Side-chain replacements at a nanobody interface with a bacterial plasmid stabilization protein

The starting design is a 126-residue nanobody (VHH) that sits against a bacterial plasmid stabilization system protein, with CDR2 along a target strand and CDR3 on the neighbouring helices.

Target sequence: MKIVLSNRAIDALTNSPPSTQRAFEKQLRFLAHNLHHPSLRAKKYRETEELWQARVNRNWRFYFKIVGDAYIITDVIAHPK

Starting nanobody: QVQLVESGGGLVQPGGSLRLSCAASGFSSETFARRNLGWFRQAPGQGLEAVAAIFSSVDATYYADSVKGRFTISRDNSKNTLYLQMNSLRAEDTAVYYCAAPKGFRFSIFSGNSYWGQGTLVTVSS

Predicted starting complex, target first:
Amino acid sequence: MKIVLSNRAIDALTNSPPSTQRAFEKQLRFLAHNLHHPSLRAKKYRETEELWQARVNRNWRFYFKIVGDAYIITDVIAHPK
Amino acid sequence: QVQLVESGGGLVQPGGSLRLSCAASGFSSETFARRNLGWFRQAPGQGLEAVAAIFSSVDATYYADSVKGRFTISRDNSKNTLYLQMNSLRAEDTAVYYCAAPKGFRFSIFSGNSYWGQGTLVTVSS
Repeated sequence: MKIVLSNRAIDALTNSPPSTQRAFEKQLRFLAHNLHHPSLRAKKYRETEELWQARVNRNWRFYFKIVGDAYIITDVIAHPK
Repeated sequence: QVQLVESGGGLVQPGGSLRLSCAASGFSSETFARRNLGWFRQAPGQGLEAVAAIFSSVDATYYADSVKGRFTISRDNSKNTLYLQMNSLRAEDTAVYYCAAPKGFRFSIFSGNSYWGQGTLVTVSS
């Protein structure tokens, strides 16, 4: 599977802490190997939009769609408390 | 010390193709494969625009909307070289193209905190 980052995801990552950026790259390595890797906690977020949610770390999530042979990372969002 | 050297620019007709290369030196052998790398461009009188990037060892990619489907970024870790294949070129693609690597943390490439090459001119004109 290919992984493609959107402008929105890039903007969010650029403004995120270095620790979140490192965690996200680690999670992308898991996503590339196995969508079901336990660390990802990947799940469908909105069935009608085919949008998935996965974990970056305790305080951050990322969102993606599966389009053909690619994961399209649409957002990286701080998880509000 | 990190050095980036671009090549492959030139004059091409609309609809044509070019392949840009960026030879990188000054990275440890393992860190080239793990670095985020990118191509940026600057047209006369305009600001710097991110064109494409490759992220981490999984080769996750980014493309500007203006180049999606026409440009392909790739790398050859055995040669410490980054590539940009540019197809279906248009006059609006005329710019100096720069290879970039982050000075700071990996996504600092998009904030402009980067090592830059000298650039290679691409001119798309009849």

Numbering runs sequentially along each chain; every residue named here up to position 32 is the target's, and every one from 35 onward is the nanobody's. In CDR2, T61 forms backbone hydrogen bonds with target I3 and L5, while F55, V58, A60 and Y62 cover the surrounding surface. In CDR3, F105, F107 and F110 lie against the helical face and R106 forms a salt bridge with target E25, which also accepts a hydrogen bond from N36 of CDR1. All structures and effects described here are computed predictions, and none has been confirmed by experiment. Each mutant is made from and compared with the baseline, the best design up to that point.

The first mutant changes S to G at position 56, a CDR2 residue with no stable target contact. The replacement is expected to enhance affinity. Glycine makes no stable contact either, so the contacts do not explain the gain, although its flexible backbone may ease the loop's turn. G56 is carried forward in the baseline.

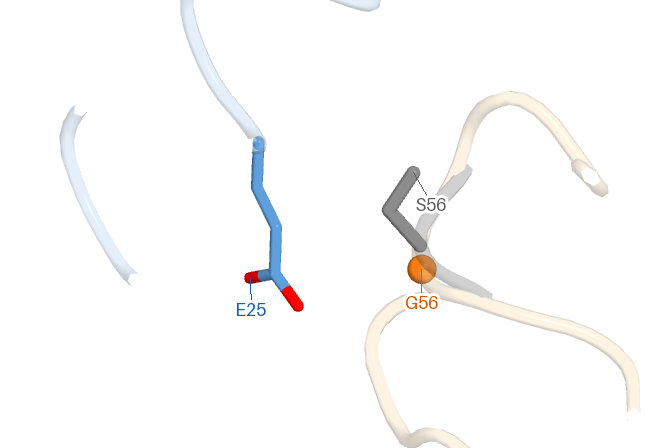
S to G at position 56 near target E25, with the old side chain gray, the new orange and the target's residues blue. Each close-up shows one of several predicted models, with close polar atoms joined by dashes; the description keeps to bonds found in a majority of the models.

Three CDR3 replacements come together: R to H at position 106, F to E at 107 and F to K at 110. R106 pairs with target E25, F107 touches L13 and Q21, and F110 touches I10. This mutant is predicted to bind far more weakly. The nanobody shifts, H106 meets T14, and neither E107 nor K110 holds a contact. Charged groups probably suit this hydrophobic patch poorly.

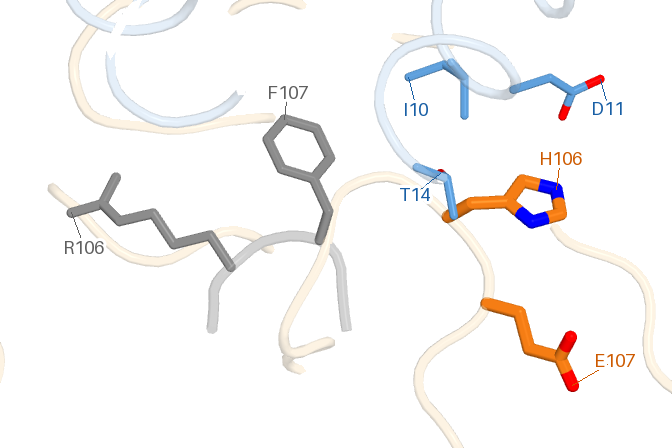
F to E at 107 and R to H at 106, with target I10, D11 and T14.

Another mutant combines Y to Q at position 62, F to Q at 105 and F to S at 107. Y62 hydrogen-bonds to target N7 and touches I10, F105 covers P18, Q21 and R22, and F107 meets L13 and Q21. Predicted affinity falls sharply. No reliable binding arrangement emerges, plausibly because too much aromatic surface disappears at once.

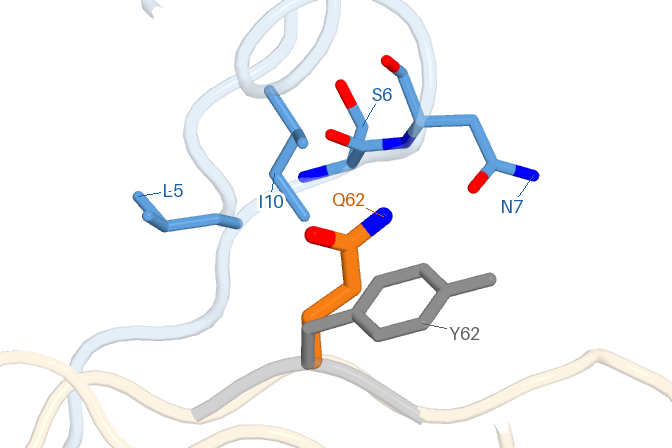
Y to Q at 62, with target L5, S6, N7 and I10.

F to L at position 55, A to D at 60 and R to S at 106 alter the residues facing target L5 and I10, I3, and E25, respectively. Together they are expected to reduce affinity greatly. The nanobody cannot be placed with confidence. A carboxylate beside I3, a smaller residue at 55 and removal of the salt bridge could all contribute.

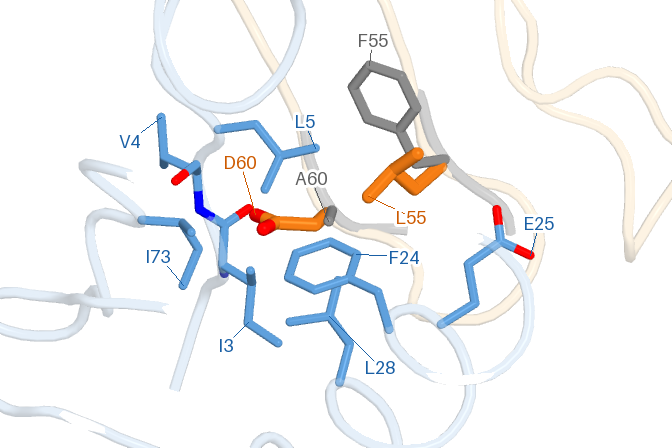
F to L at 55 and A to D at 60, with target I3, L5, F24 and L28.

The next mutant carries S to D at position 57, Y to W at 62 and F to Y at 107. S57 grazes target R29, Y62 engages N7 and I10, and F107 rests on L13 and Q21. Much weaker binding is predicted. Yet D57 forms a salt bridge with R29, W62 keeps the N7 hydrogen bond, and Y107 also reaches L5, F24 and E25. Apart from F105 leaving P18, the contacts offer little explanation.

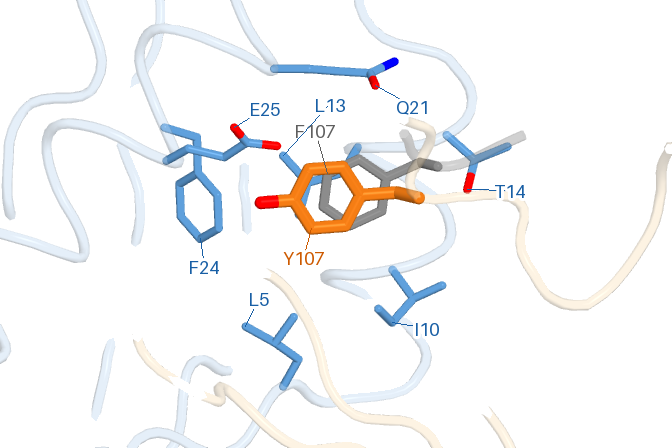
F to Y at 107, with target L5, L13, Q21, F24 and E25.

S to R at position 108 lengthens a CDR3 residue that has no lasting target contact. The mutant is predicted to bind more weakly. R108 only brushes T14, and the nanobody shifts: F105 leaves P18 for L5, L13 and a backbone hydrogen bond with T14, while R106 loses E25. The arginine appears to cost a salt bridge without supplying another.

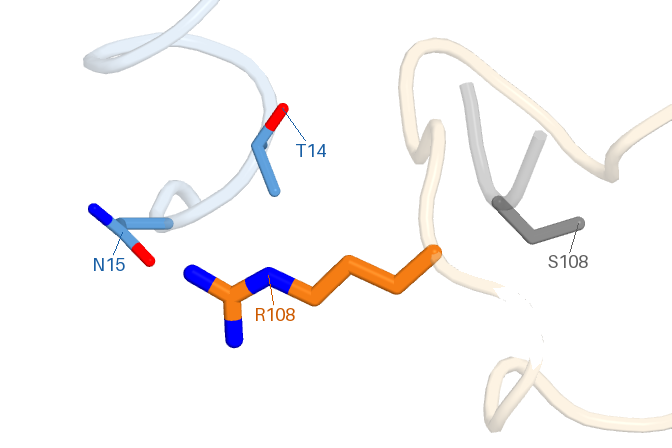
S to R at 108, with target T14 and N15.

A to P at position 60 alters a CDR2 residue resting on target I3. This is expected to reduce affinity. Proline keeps I3 and adds L5 and L28, but N36 loses its hydrogen bond to E25 and F110 leaves I10. Those losses may outweigh the fuller local packing.

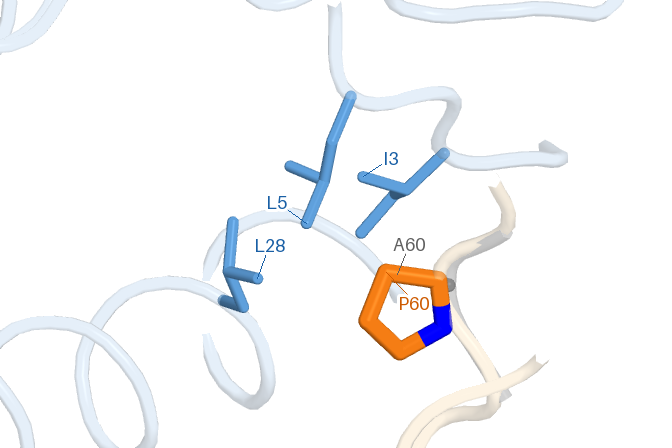
A to P at 60, with target I3, L5 and L28.

D to M at position 59 is combined with A to Y at 60 and F to I at 110. D59 skims target I3, A60 lies against it, and F110 meets I10. The expected loss of affinity is large, and no dependable model of the complex results. Tyrosine may be too bulky beside the paired backbones, though its effect is not isolated.

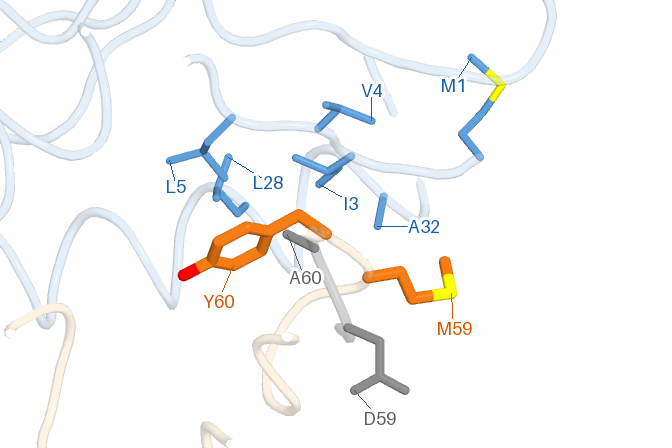
A to Y at 60 and D to M at 59, with target I3, L5, L28 and A32.

A further mutant has D to S at position 59 and A to P at 60, both beside target I3, and F to Y at 105, over P18, Q21 and R22. It is predicted to bind much more weakly. S59 remains peripheral and P60 again reaches L5 and L28, but Y105 has no stable contact, and both N36 and R106 release E25. Extra CDR2 packing apparently cannot offset these losses.

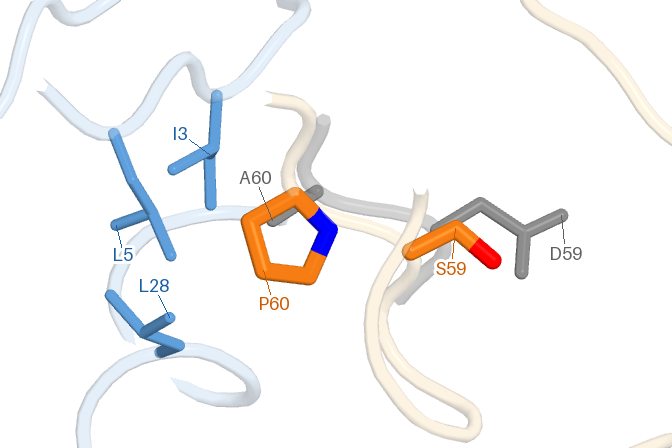
A to P at 60 and D to S at 59, with target I3, L5 and L28.

R to E at position 35 reverses a CDR1 charge that has no persistent target contact. A steep drop in affinity is predicted. E35 also stays clear of the target, yet F105 loses P18 and R106 loses E25. The effect is presumably indirect, through loop conformation or through electrostatics unfavorable to the acidic E25.

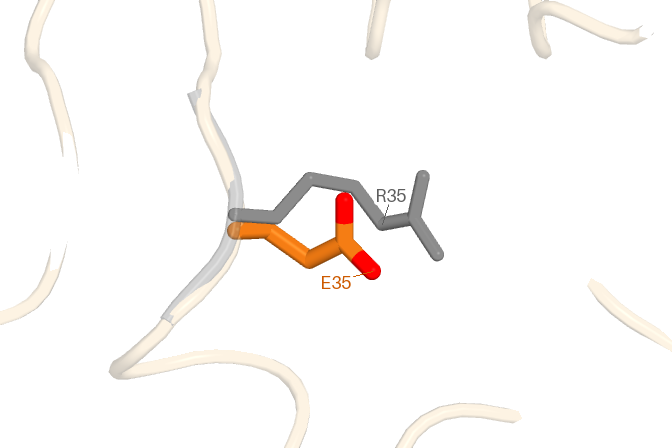
R to E at 35, with no target residue close enough to show.

F to I at position 107 exchanges the ring on target L13 and Q21 for a branched chain. The replacement is expected to reduce affinity markedly. I107 contacts I10 instead, F105 moves from P18 to L5 and L13, and the R106 salt bridge breaks. Hydrophobic character alone seems insufficient to preserve this arrangement of CDR3.

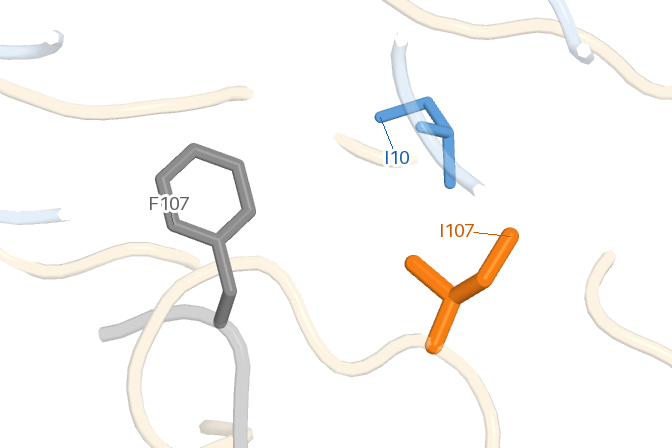
F to I at 107, with target I10.

F to Y at position 105, now alone, adds a hydroxyl to the ring covering target P18, Q21 and R22. Binding is predicted to be far weaker. Y105 holds no steady contact and N36 loses its bond to E25, although F107 gains L5 and F24. The hydroxyl may be difficult to accommodate without a hydrogen-bonding partner.

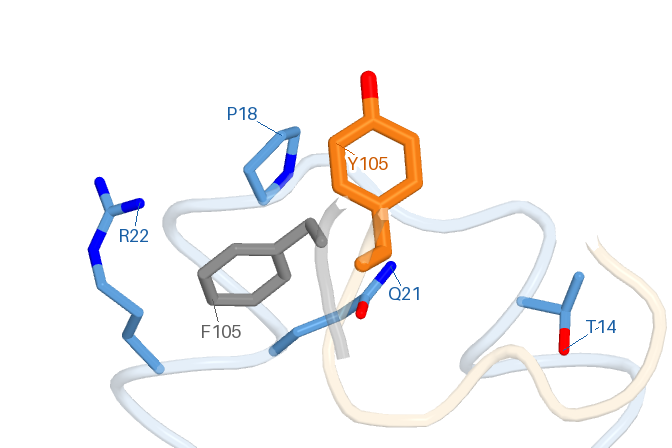
F to Y at 105, with target T14, P18, Q21 and R22.

R to A at position 106 shortens the side chain paired with target E25. This mutant is predicted to bind more weakly. Alanine still touches E25 and little else changes beyond F107 reaching F24, which suggests that the salt bridge itself is useful in this arrangement.

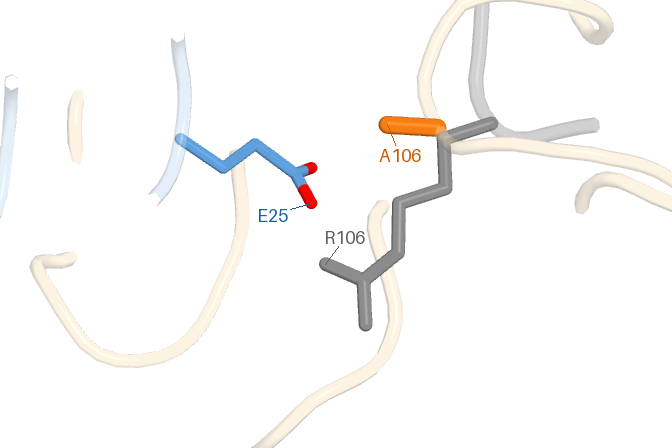
R to A at 106, with target E25.

F to Y at position 105, R to K at 106 and F to V at 107 alter the stretch spanning target L13, P18, Q21, R22 and E25. Expected affinity is greatly reduced, and the nanobody finds no well-defined placement. Each replacement retains some of the original chemistry, so precise shape probably matters; Y105 alone already carries a large penalty.

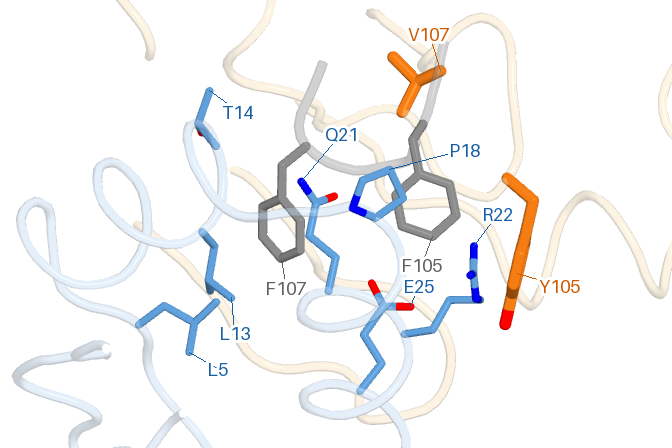
F to V at 107 and F to Y at 105, with target L13, P18, Q21, R22 and E25.

The following mutant makes F to M at position 55, F to Q at 105 and F to Y at 110. These rings touch target L5 and I10; P18, Q21 and R22; and I10, respectively. It is predicted to bind far more weakly. M55 meets L5 and E25, Q105 disengages, and Y110 merely grazes D11. I109 takes up contact with I10, but seemingly cannot replace the lost aromatic packing.

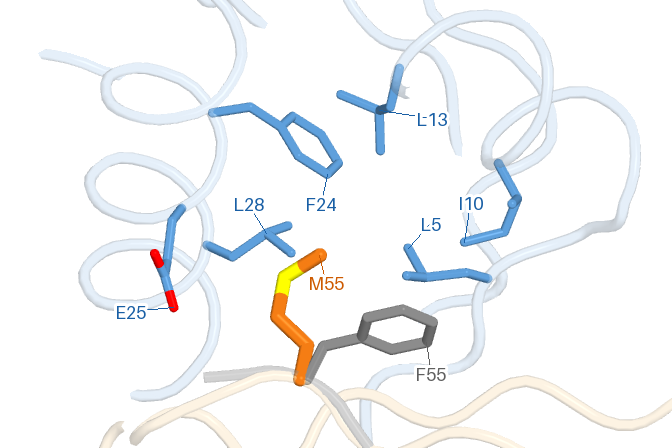
F to M at 55, with target L5, I10, F24 and E25.

F to R at position 110 puts a charge where a ring lies on target I10. A large reduction in affinity is expected. R110 finds no stable partner, F105 moves from P18 toward L13, T14 and F24, and R106 parts from E25. Removing the nonpolar contact probably unsettles the loop.

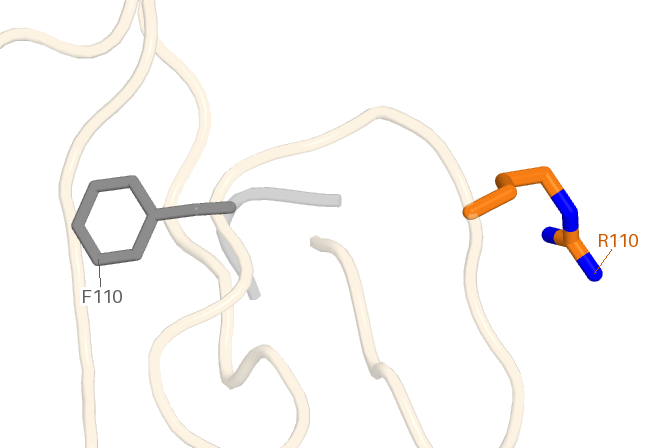
F to R at 110, with no target residue close enough to show.

R to Y at position 106 gives the salt-bridge partner of target E25 an aromatic side chain. Weaker binding is predicted. Y106 lies against R22 and E25 and hydrogen-bonds to the latter, while N36 loses its own bond. As with alanine, a neutral contact seems not to match the charge pair.

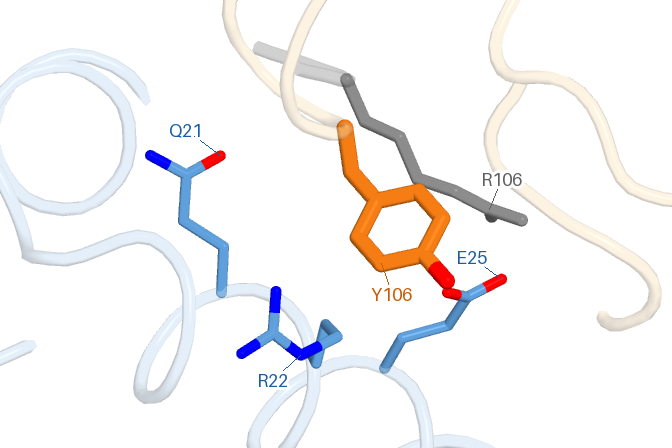
R to Y at 106, with target Q21, R22 and E25.

F to M at position 55 and F to Q at 105 recur with F to V at 107, replacing rings on target L5 and I10; P18, Q21 and R22; and L13 and Q21. The combination is expected to reduce affinity severely. M55 touches L5 and E25, Q105 has no lasting contact, V107 scarcely reaches Q21, and the R106 salt bridge is lost. CDR3 is probably left without a large anchor between the helices.

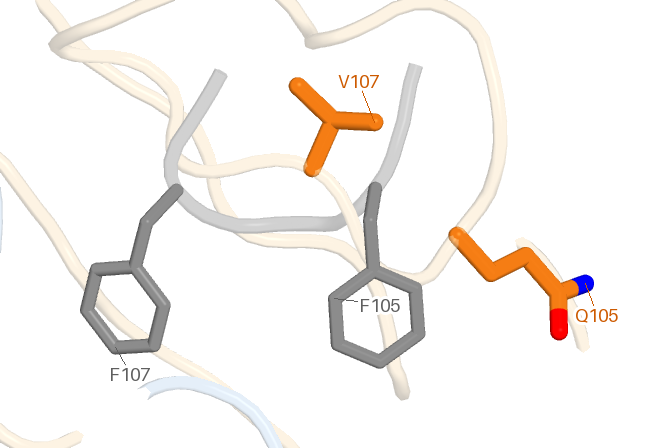
F to V at 107 and F to Q at 105, with no target residue close enough to show.

Another combination joins A to P at position 60, F to I at 107 and S to R at 108. A60 touches target I3, F107 touches L13 and Q21, and S108 has no stable partner. This mutant is predicted to bind more tightly and becomes the baseline. The nanobody shifts, with P60 covering I3, L5 and L28, I107 on I10, and F105 leaving P18 for L5 and L13. R108 lies along N7, I10 and D11, hydrogen-bonding to N7 and forming a salt bridge with D11, while N36 and R106 give up contacts with E25. Each replacement was unfavorable alone, so the gain belongs to the combination. Plausibly, the smaller I107 makes room for F105, and R108 can now secure the rearranged loop.

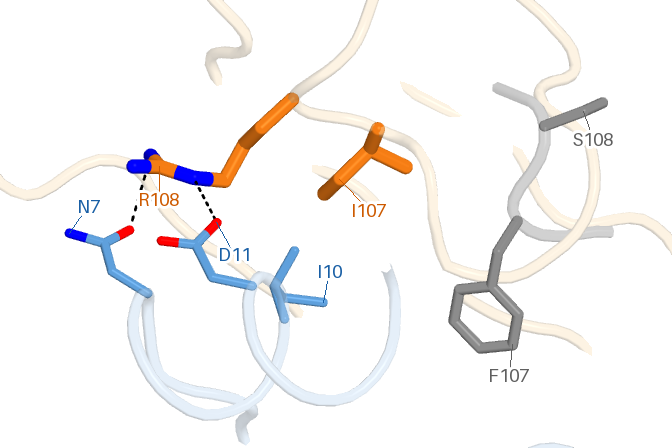
F to I at 107 and S to R at 108, with target N7, I10 and D11.

This mutant, carrying G56, P60, I107 and R108, is the best design overall. Its interface is modelled with confidence, and it is predicted to bind far more tightly than the starting nanobody.

Final nanobody: QVQLVESGGGLVQPGGSLRLSCAASGFSSETFARRNLGWFRQAPGQGLEAVAAIFGSVDPTYYADSVKGRFTISRDNSKNTLYLQMNSLRAEDTAVYYCAAPKGFRIRIFSGNSYWGQGTLVTVSS

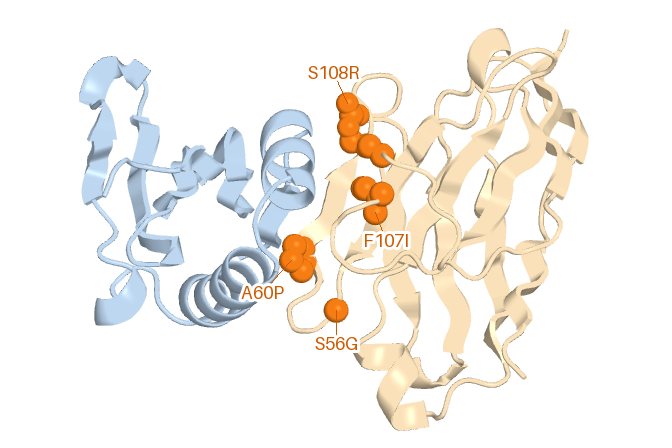
The whole final complex, with the target pale blue, the nanobody pale orange and side chains that differ from the start as orange spheres.

The predictions favor a binder that pairs its backbone with target I3 and L5, as T61 does, and surrounds that pairing with nonpolar side chains: F55 on L5 and I10, V58 on L28, R29 and A32, and a compact residue at 60. Y62 adds a ring and a hydrogen bond at target N7, and glycine is preferred to serine at 56. On the helices, they favor phenylalanine at 105, a nonpolar residue at 107 and an arginine paired with a target carboxylate. F107 with R106 on E25 is one such arrangement; I107 with R108 on D11, accompanied by P60, is the better one.

The predictions disfavor polar groups at 105, even a single hydroxyl, as well as arginine at 110, glutamate at 35 and the loss of a salt bridge without a substitute. Polar residues at 107 and bulky or charged ones at 60 are also suspect, although they appear only in combinations. These preferences depend on how CDR3 sits, so its side chains are best judged together.